The target is the Retrotransposon Copia-like N-terminal domain-containing protein from Cuscuta campestris.

Target sequence: MAAPSDPLASLPSGVKLLLRSLHNLIPEKLTETNYPAWSLNVQTALSANLLLGWIDGHEAAPAPTISKNDKTVPNPEYTSWTIVDTQICACLLAVISPSVHKHARGFTTSAALWDALAARYNFVSTAHVY

Starting minibinder sequence: SEEEDRKEMVESIKDHLEKAKELIKAHPNHIELVKDIVDLFKGLFESRDDEEDKEDVKDIIEELADFLIEEFGDDEEYLKIIKKLLQ

Modelled complex:
Amino acid sequence: MAAPSDPLASLPSGVKLLLRSLHNLIPEKLTETNYPAWSLNVQTALSANLLLGWIDGHEAAPAPTISKNDKTVPNPEYTSWTIVDTQICACLLAVISPSVHKHARGFTTSAALWDALAARYNFVSTAHVY
Amino acid sequence: SEEEDRKEMVESIKDHLEKAKELIKAHPNHIELVKDIVDLFKGLFESRDDEEDKEDVKDIIEELADFLIEEFGDDEEYLKIIKKLLQ
Repeated sequence: MAAPSDPLASLPSGVKLLLRSLHNLIPEKLTETNYPAWSLNVQTALSANLLLGWIDGHEAAPAPTISKNDKTVPNPEYTSWTIVDTQICACLLAVISPSVHKHARGFTTSAALWDALAARYNFVSTAHVY
Repeated sequence: SEEEDRKEMVESIKDHLEKAKELIKAHPNHIELVKDIVDLFKGLFESRDDEEDKEDVKDIIEELADFLIEEFGDDEEYLKIIKKLLQ
């Protein structure tokens, strides 16, 4: 059953275009002062490439292994997911300024990285107290 | 300071280099994965705004190249990718 083909064959083609274009589509790297505009631009770019689900939870990591012919084998969907996720992480690193990188370390997924940046820099949601 | 920020940038990118090396080792026959990773790190290098930042990231580029030479150095297609990375 499992395709004899490369598990990477299911990799969304938009990741490669995102890497090349995100750098040009985000006019300013993330700083302490521009999170709302930066966040909107990044989410728009991810959505346009069908990748937004990696950071908003709708494309959760699949199980790392599956059962096939009564044996536990690596899950090709997890492999494909991880390759996309690693590339999204690198895209985010490309669009944050050097002063932000200290808050971008130690995260294993793009969703975790995204959430850490939001927690640190998204002052709009906490600043609107009535 | 700016020097501390550059150091953290380099360390952040190194963390992702180690993840990329693990992916390559897990899929040693997938040359397209290696091409994508090379493009990724070259893009990170080219996204640096000034020459000091680029110089700091260049060591990471060389580390990736050394890793690829160690893993695939007898394969002409991989040597082309490595040469492109170092350009």

All structures and binding outcomes here are computed predictions, and none has been measured.

## Trial 1: Glu11 and Asp15

Changing the binder's glutamate 11 to tyrosine and aspartate 15 to methionine is predicted to weaken binding. In the starting design, our first template, both acids sit on helix 1 beside target Arg105, with Glu11 lying against it and Asp15 forming a salt bridge. The variant cannot be placed reliably on the target. Removing negative charge around the arginine is a plausible cause, though the two substitutions cannot be separated.

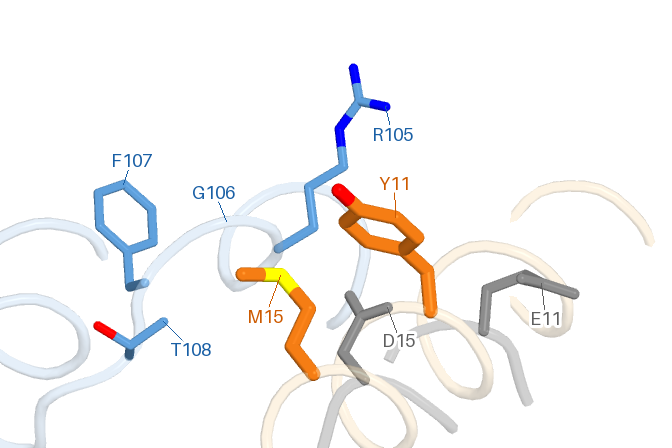
Aspartate 15 to methionine and glutamate 11 to tyrosine, with old side chains in gray, new ones in orange, and target Arg105, Gly106, Phe107 and Thr108 in blue. Here and below, any dashes link polar atoms that lie close in one sampled model; a bond that most other predictions lack is treated as absent in the text.

## Trial 2: Asp5 and Leu44

With aspartate 5 to valine and leucine 44 to methionine, the design scores below the template. Binder Asp5 touches target Pro98 and Ser99 and pairs with Lys102, while Leu44, on helix 2, rests on target Ala90, Leu93 and Ala94. No dependable binding arrangement emerges. Valine cannot make the salt bridge and methionine is more flexible than leucine, so either could be responsible.

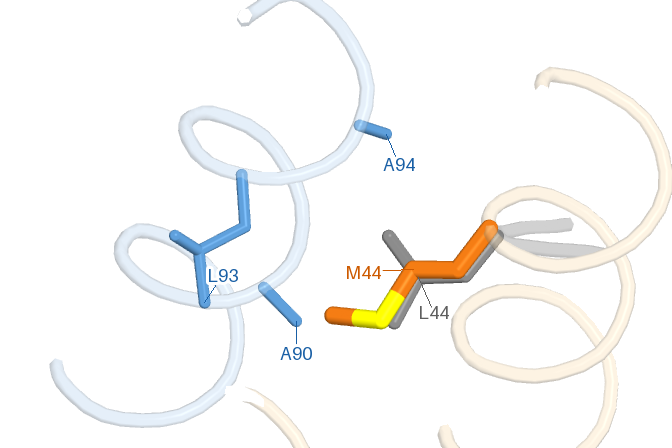
Leucine 44 to methionine beside target Ala90, Leu93 and Ala94.

## Trial 3: Val10 and Ala26

For valine 10 to isoleucine with alanine 26 to glutamate, the predicted effect is negative. Neither of these helix 1 residues has a consistent target contact in the template, and the variant's placement is uncertain, so the contacts do not explain the loss.

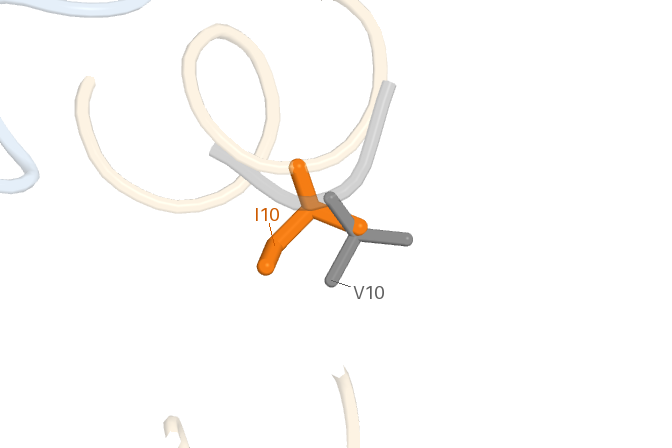
Valine 10 to isoleucine, with the variant laid onto the template's pose and no target residue close enough to draw.

## Trial 4: Asp36

Aspartate 36 to leucine, on helix 2, is predicted to strengthen binding greatly. The aspartate forms a salt bridge with target Lys16, whereas leucine lies against both Lys16 and Gln87. Binder His30, Glu32 and Ser47 also gain contacts with target Pro7, Leu8 and Ala94, respectively.

An exposed salt bridge often earns little, because both charges must give up some water. Leucine can instead cover the hydrocarbon parts of the lysine and glutamine, which probably seats the helix better. This variant becomes the template.

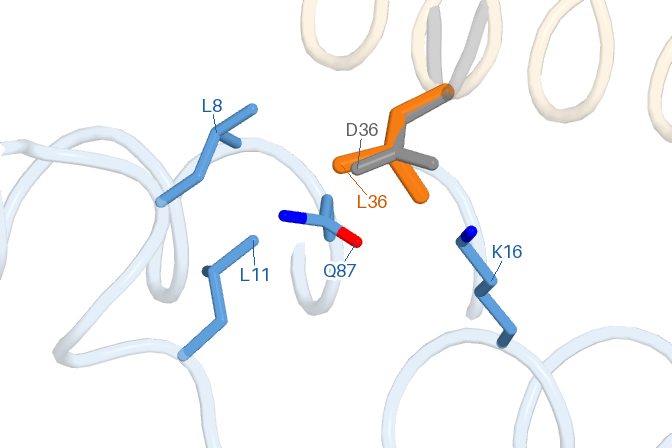
Aspartate 36 to leucine among target Leu8, Leu11, Lys16 and Gln87.

## Trial 5: Leu44

Leucine 44 to isoleucine scores far below the template. The leucine covers target Ala90, Leu93 and Ala94, and with its isomer the binder finds no convincing position. Isoleucine is similarly hydrophobic but branches next to the backbone, so I suspect it fits this patch poorly or suits the helix less well.

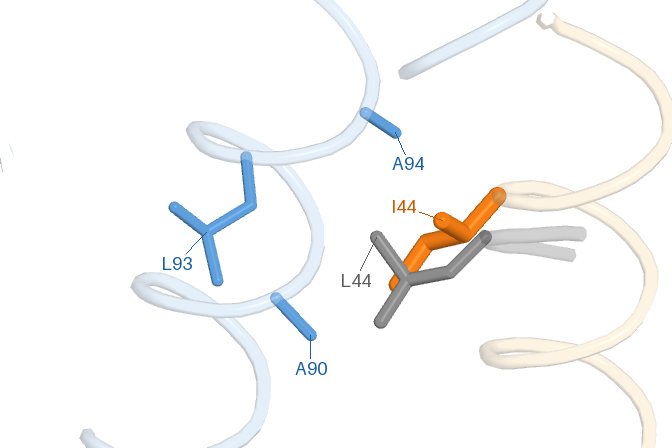
Leucine 44 to isoleucine opposite target Ala90, Leu93 and Ala94.

## Trial 6: Glu8 and Asp15

Together, glutamate 8 to aspartate and aspartate 15 to glutamate are predicted to improve binding. The shorter acid at position 8 keeps its contacts with target His101 and Lys102 and its salt bridge to Arg105. The longer one at 15 retains its own bridge to Arg105, and now also lies along that residue and hydrogen bonds to the backbone of target Gly106.

Elsewhere, binder His27 gains a hydrogen bond to target Thr79, while binder Leu36 parts from target Lys16. The reach of Glu15 looks useful, although this pair alone cannot establish that. Both substitutions are carried forward.

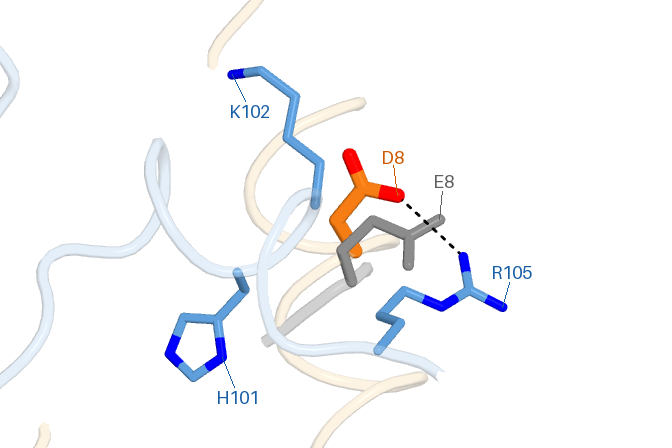
Glutamate 8 to aspartate near target His101, Lys102 and Arg105.

## Trial 7: Lys35

Lysine 35 to glutamate leaves predicted binding essentially unchanged. Neither side chain engages the target consistently from this helix 2 position. Nearby, binder Glu32 approaches the like-charged target Asp6, and binder Leu40 trades target Thr86 for Leu19, with no evident net effect. The template keeps its lysine.

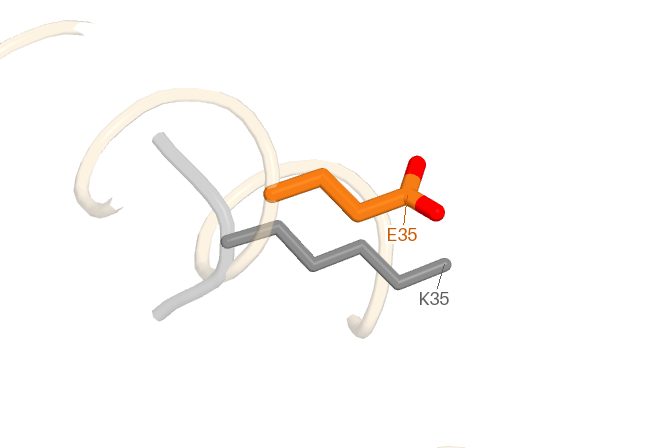
Lysine 35 to glutamate, with no target residue near enough to show.

## Trial 8: Asp8 and Ile69

Combining aspartate 8 to glutamate with isoleucine 69 to lysine scores about level with the template, and neither is kept. Either acid at position 8 meets target His101 and Lys102 and pairs with Arg105. Binder position 69, on helix 3, makes no lasting target contact in either form. Position 8 therefore seems tolerant of either length.

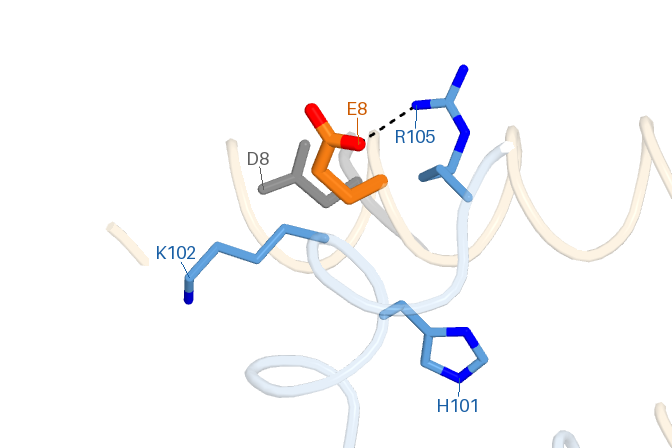
Aspartate 8 to glutamate alongside target His101, Lys102 and Arg105.

## Trial 9: Met9 and Glu15

Methionine 9 to glutamine with glutamate 15 to tryptophan is predicted to impair binding severely. In the template, Met9 leans on target His101, and Glu15 engages target Arg105 and Gly106. The variant's modelled complex is too uncertain to read. Glutamine makes a nonpolar contact residue polar, and tryptophan puts a bulky neutral ring in place of an acid; either might hurt.

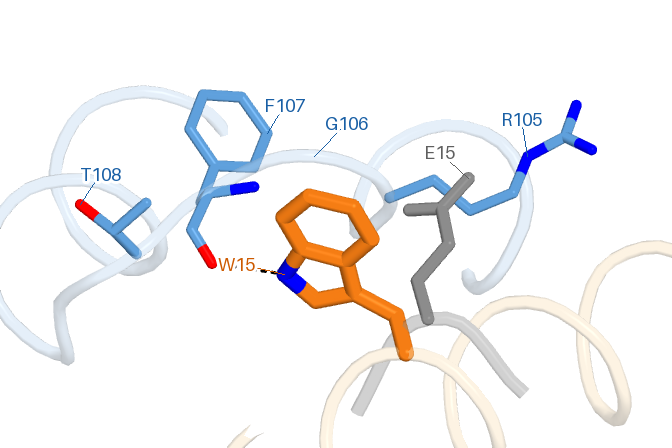
Glutamate 15 to tryptophan by target Arg105, Gly106, Phe107 and Thr108.

## Trial 10: Glu15 and Arg48

The predicted effect of glutamate 15 to aspartate plus arginine 48 to tyrosine is strongly negative. Asp15 keeps the hydrogen bond to target Gly106 but loses hold of Arg105, and binder Asp8 loses its bridge to that arginine too. Arg48, in the loop after helix 2, hydrogen bonds to the backbone of target Leu93 despite the positive target Lys29 nearby. Tyrosine only grazes Lys29, Leu93 and His101. Any relief of repulsion is apparently outweighed by these losses.

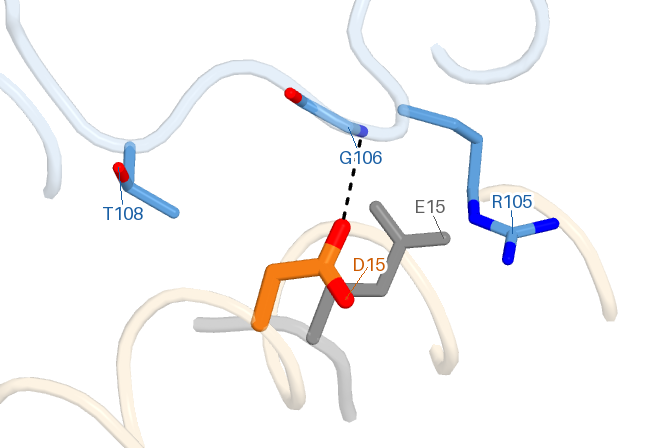
Glutamate 15 to aspartate with target Arg105, Gly106 and Thr108.

## Trial 11: Glu15

On its own, glutamate 15 to aspartate is predicted to diminish binding. Asp15 retains the salt bridge to target Arg105 and the bond to Gly106, but no longer lies along the arginine. Binder Asp8 loses its bridge to Arg105, and binder Leu40 leaves target Thr86.

This isolates a benefit from glutamate's extra methylene, probably through closer packing. The loss is milder than in trial 10, suggesting that the tyrosine there carries its own cost.

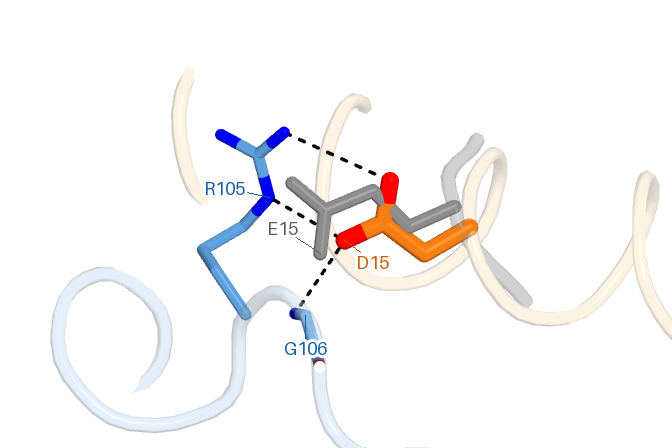
Glutamate 15 to aspartate next to target Arg105 and Gly106.

## Trial 12: Ser12 and His30

Serine 12 to valine together with histidine 30 to serine is predicted to boost binding. Ser12, on helix 1, touches and hydrogen bonds to target His101. Valine gives up that bond but nestles among target Leu93, His101, Ala104 and Arg105. In the loop after helix 1, Ser30 touches target Pro7, where the template's His30 has no steady partner.

Binder His16 shifts from target Thr86 and Ala90 toward Phe107 and Thr108, and binder Lys19 gains a salt bridge to target Asp85, although Glu15 loses its bridge to target Arg105. Filling a partly nonpolar hollow with valine is an attractive explanation, but neither substitution is tested alone. Both enter the template.

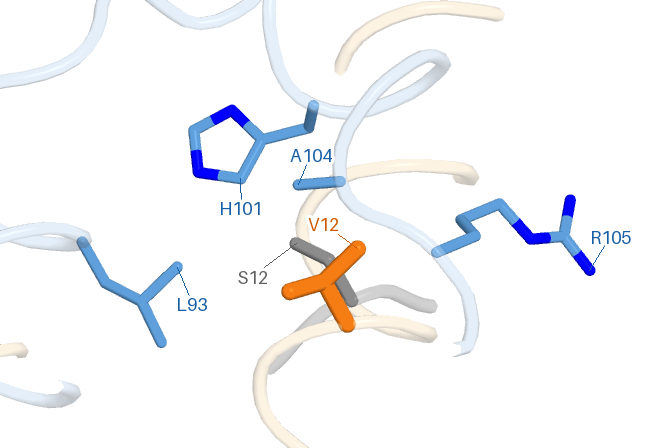
Serine 12 to valine amid target Leu93, His101, Ala104 and Arg105.

## Trial 13: Glu15 and Arg48

A variant with glutamate 15 to aspartate and arginine 48 to methionine scores far below the template. Glu15 reaches target Arg105 and Gly106, whereas Asp15 here holds neither. Met48 merely brushes target Lys29, and its side chain cannot replace arginine's hydrogen bond to target Leu93. Binder Asp49 also loses its salt bridge to Lys29. Both sites appear to loosen, so both may contribute.

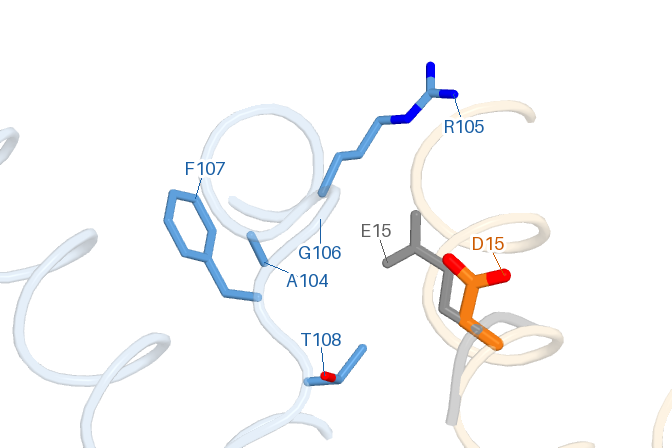
Glutamate 15 to aspartate facing the target stretch from Ala104 to Thr108.

## Trial 14: His16 and Leu44

Histidine 16 to glutamate with leucine 44 to isoleucine is predicted to weaken binding sharply. From helix 1, His16 fits against target Cys89, Leu93 and Thr108 and hydrogen bonds to the Phe107 backbone; glutamate keeps only Leu93. Ile44 retains target Ala90 but loses Leu93 and Ala94, consistent with the poor fit suspected in trial 5.

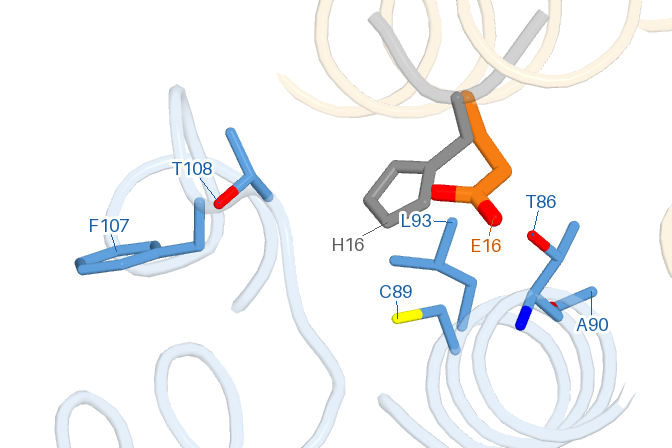
Histidine 16 to glutamate near target Cys89, Leu93, Phe107 and Thr108.

## Trial 15: His16 and His27

Pairing histidine 16 to glutamate with histidine 27 to asparagine has a large negative predicted effect. Glu16 again touches only target Leu93. In the binder's loop, Asn27 stays against target Pro7 but loses histidine's contact and hydrogen bond with Thr79. The cost of the asparagine cannot be separated from that of the glutamate.

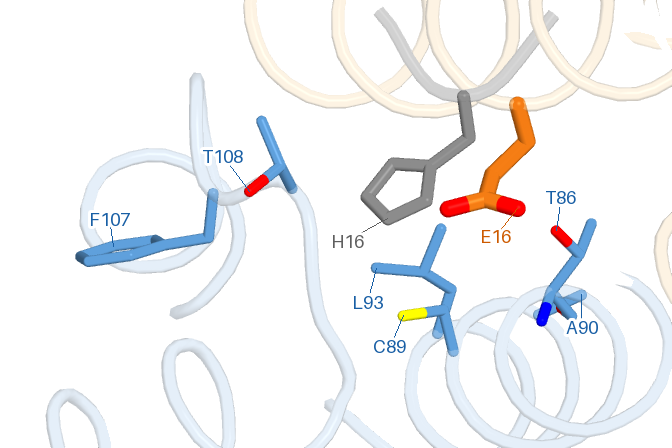
Histidine 16 to glutamate with target Thr86, Cys89, Ala90, Leu93, Phe107 and Thr108.

## Trial 16: His16

Histidine 16 to glutamate alone scores far below the template, so it needs no partner to do serious damage. Its contacts with target Cys89, Phe107 and Thr108 disappear. Binder Lys19 also loses its salt bridge to target Asp85 and its hydrogen bond to the Thr108 backbone, and a new bridge from binder Glu11 to target Arg105 does not compensate. Probably this site suits a ring that can both pack and donate a hydrogen bond, whereas a carboxylate is no donor and is costly to shield from water.

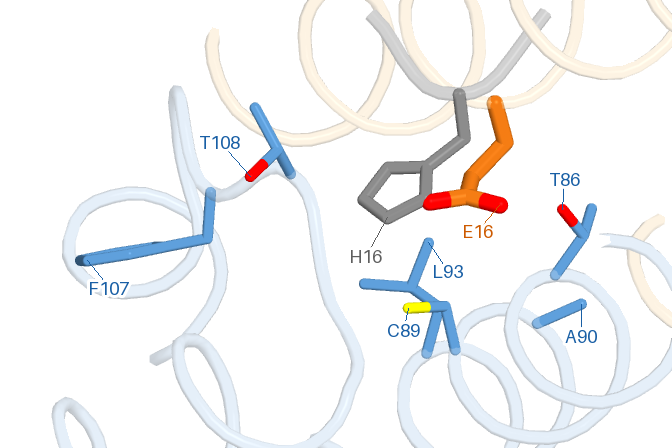
Histidine 16 to glutamate beside target Cys89, Leu93, Phe107 and Thr108.

## Trial 17: His16 and Glu51

Histidine 16 to glutamate with glutamate 51 to aspartate is predicted to impair binding greatly. Position 51, on helix 3, has no regular target contact with either acid, and Glu16 once more retains just target Leu93. Binder Lys19 keeps its interactions this time, which points to the histidine's own lost contacts as the common problem.

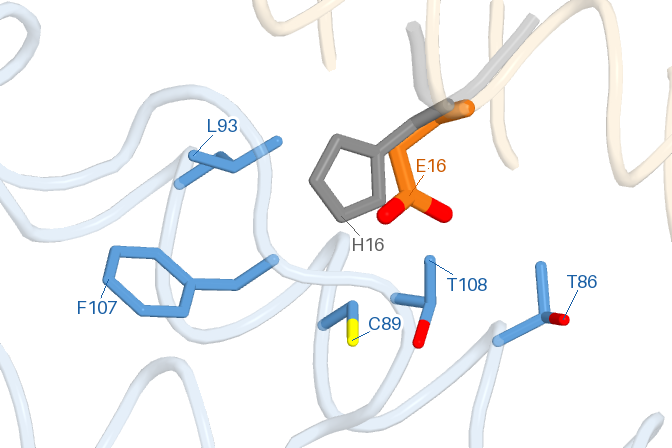
Histidine 16 to glutamate among target Thr86, Cys89, Leu93, Phe107 and Thr108.

## The resulting design

The best design is the template from trial 12, which scores far above the start and has a confidently predicted interface. It carries glutamate 8 to aspartate, serine 12 to valine, aspartate 15 to glutamate, histidine 30 to serine and aspartate 36 to leucine.

Final sequence: SEEEDRKDMVEVIKEHLEKAKELIKAHPNSIELVKLIVDLFKGLFESRDDEEDKEDVKDIIEELADFLIEEFGDDEEYLKIIKKLLQ

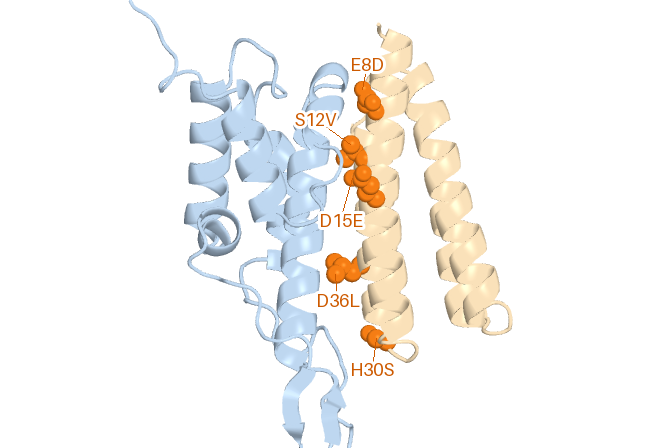
The whole final complex, with the target pale blue, the binder pale orange and the side chains that differ from the start as orange spheres.

## What this target wants

On helix 2, the predictions favor leucines: at 36 against target Gln87, where leucine far outperforms aspartate, and at 44 against target Ala90, Leu93 and Ala94. Binder Leu23, Leu33 and Leu40 extend this nonpolar face, though they are untested.

On helix 1, they favor histidine at 16 against target Cys89, Leu93, Phe107 and Thr108, glutamate at 15 reaching target Arg105 and Gly106, and apparently either acid at 8. Valine at 12 is favored in company with serine at 30. Arginine at 48, bonded to the backbone of target Leu93, looks worth keeping, although that evidence comes only from paired substitutions.

The clearest things to avoid, by these predictions, are glutamate at 16, isoleucine at 44 and aspartate at 15 or 36. Side-chain shape and reach seem to matter enough here that even a conservative substitution can be costly, and a salt bridge can be worth trading for better packing.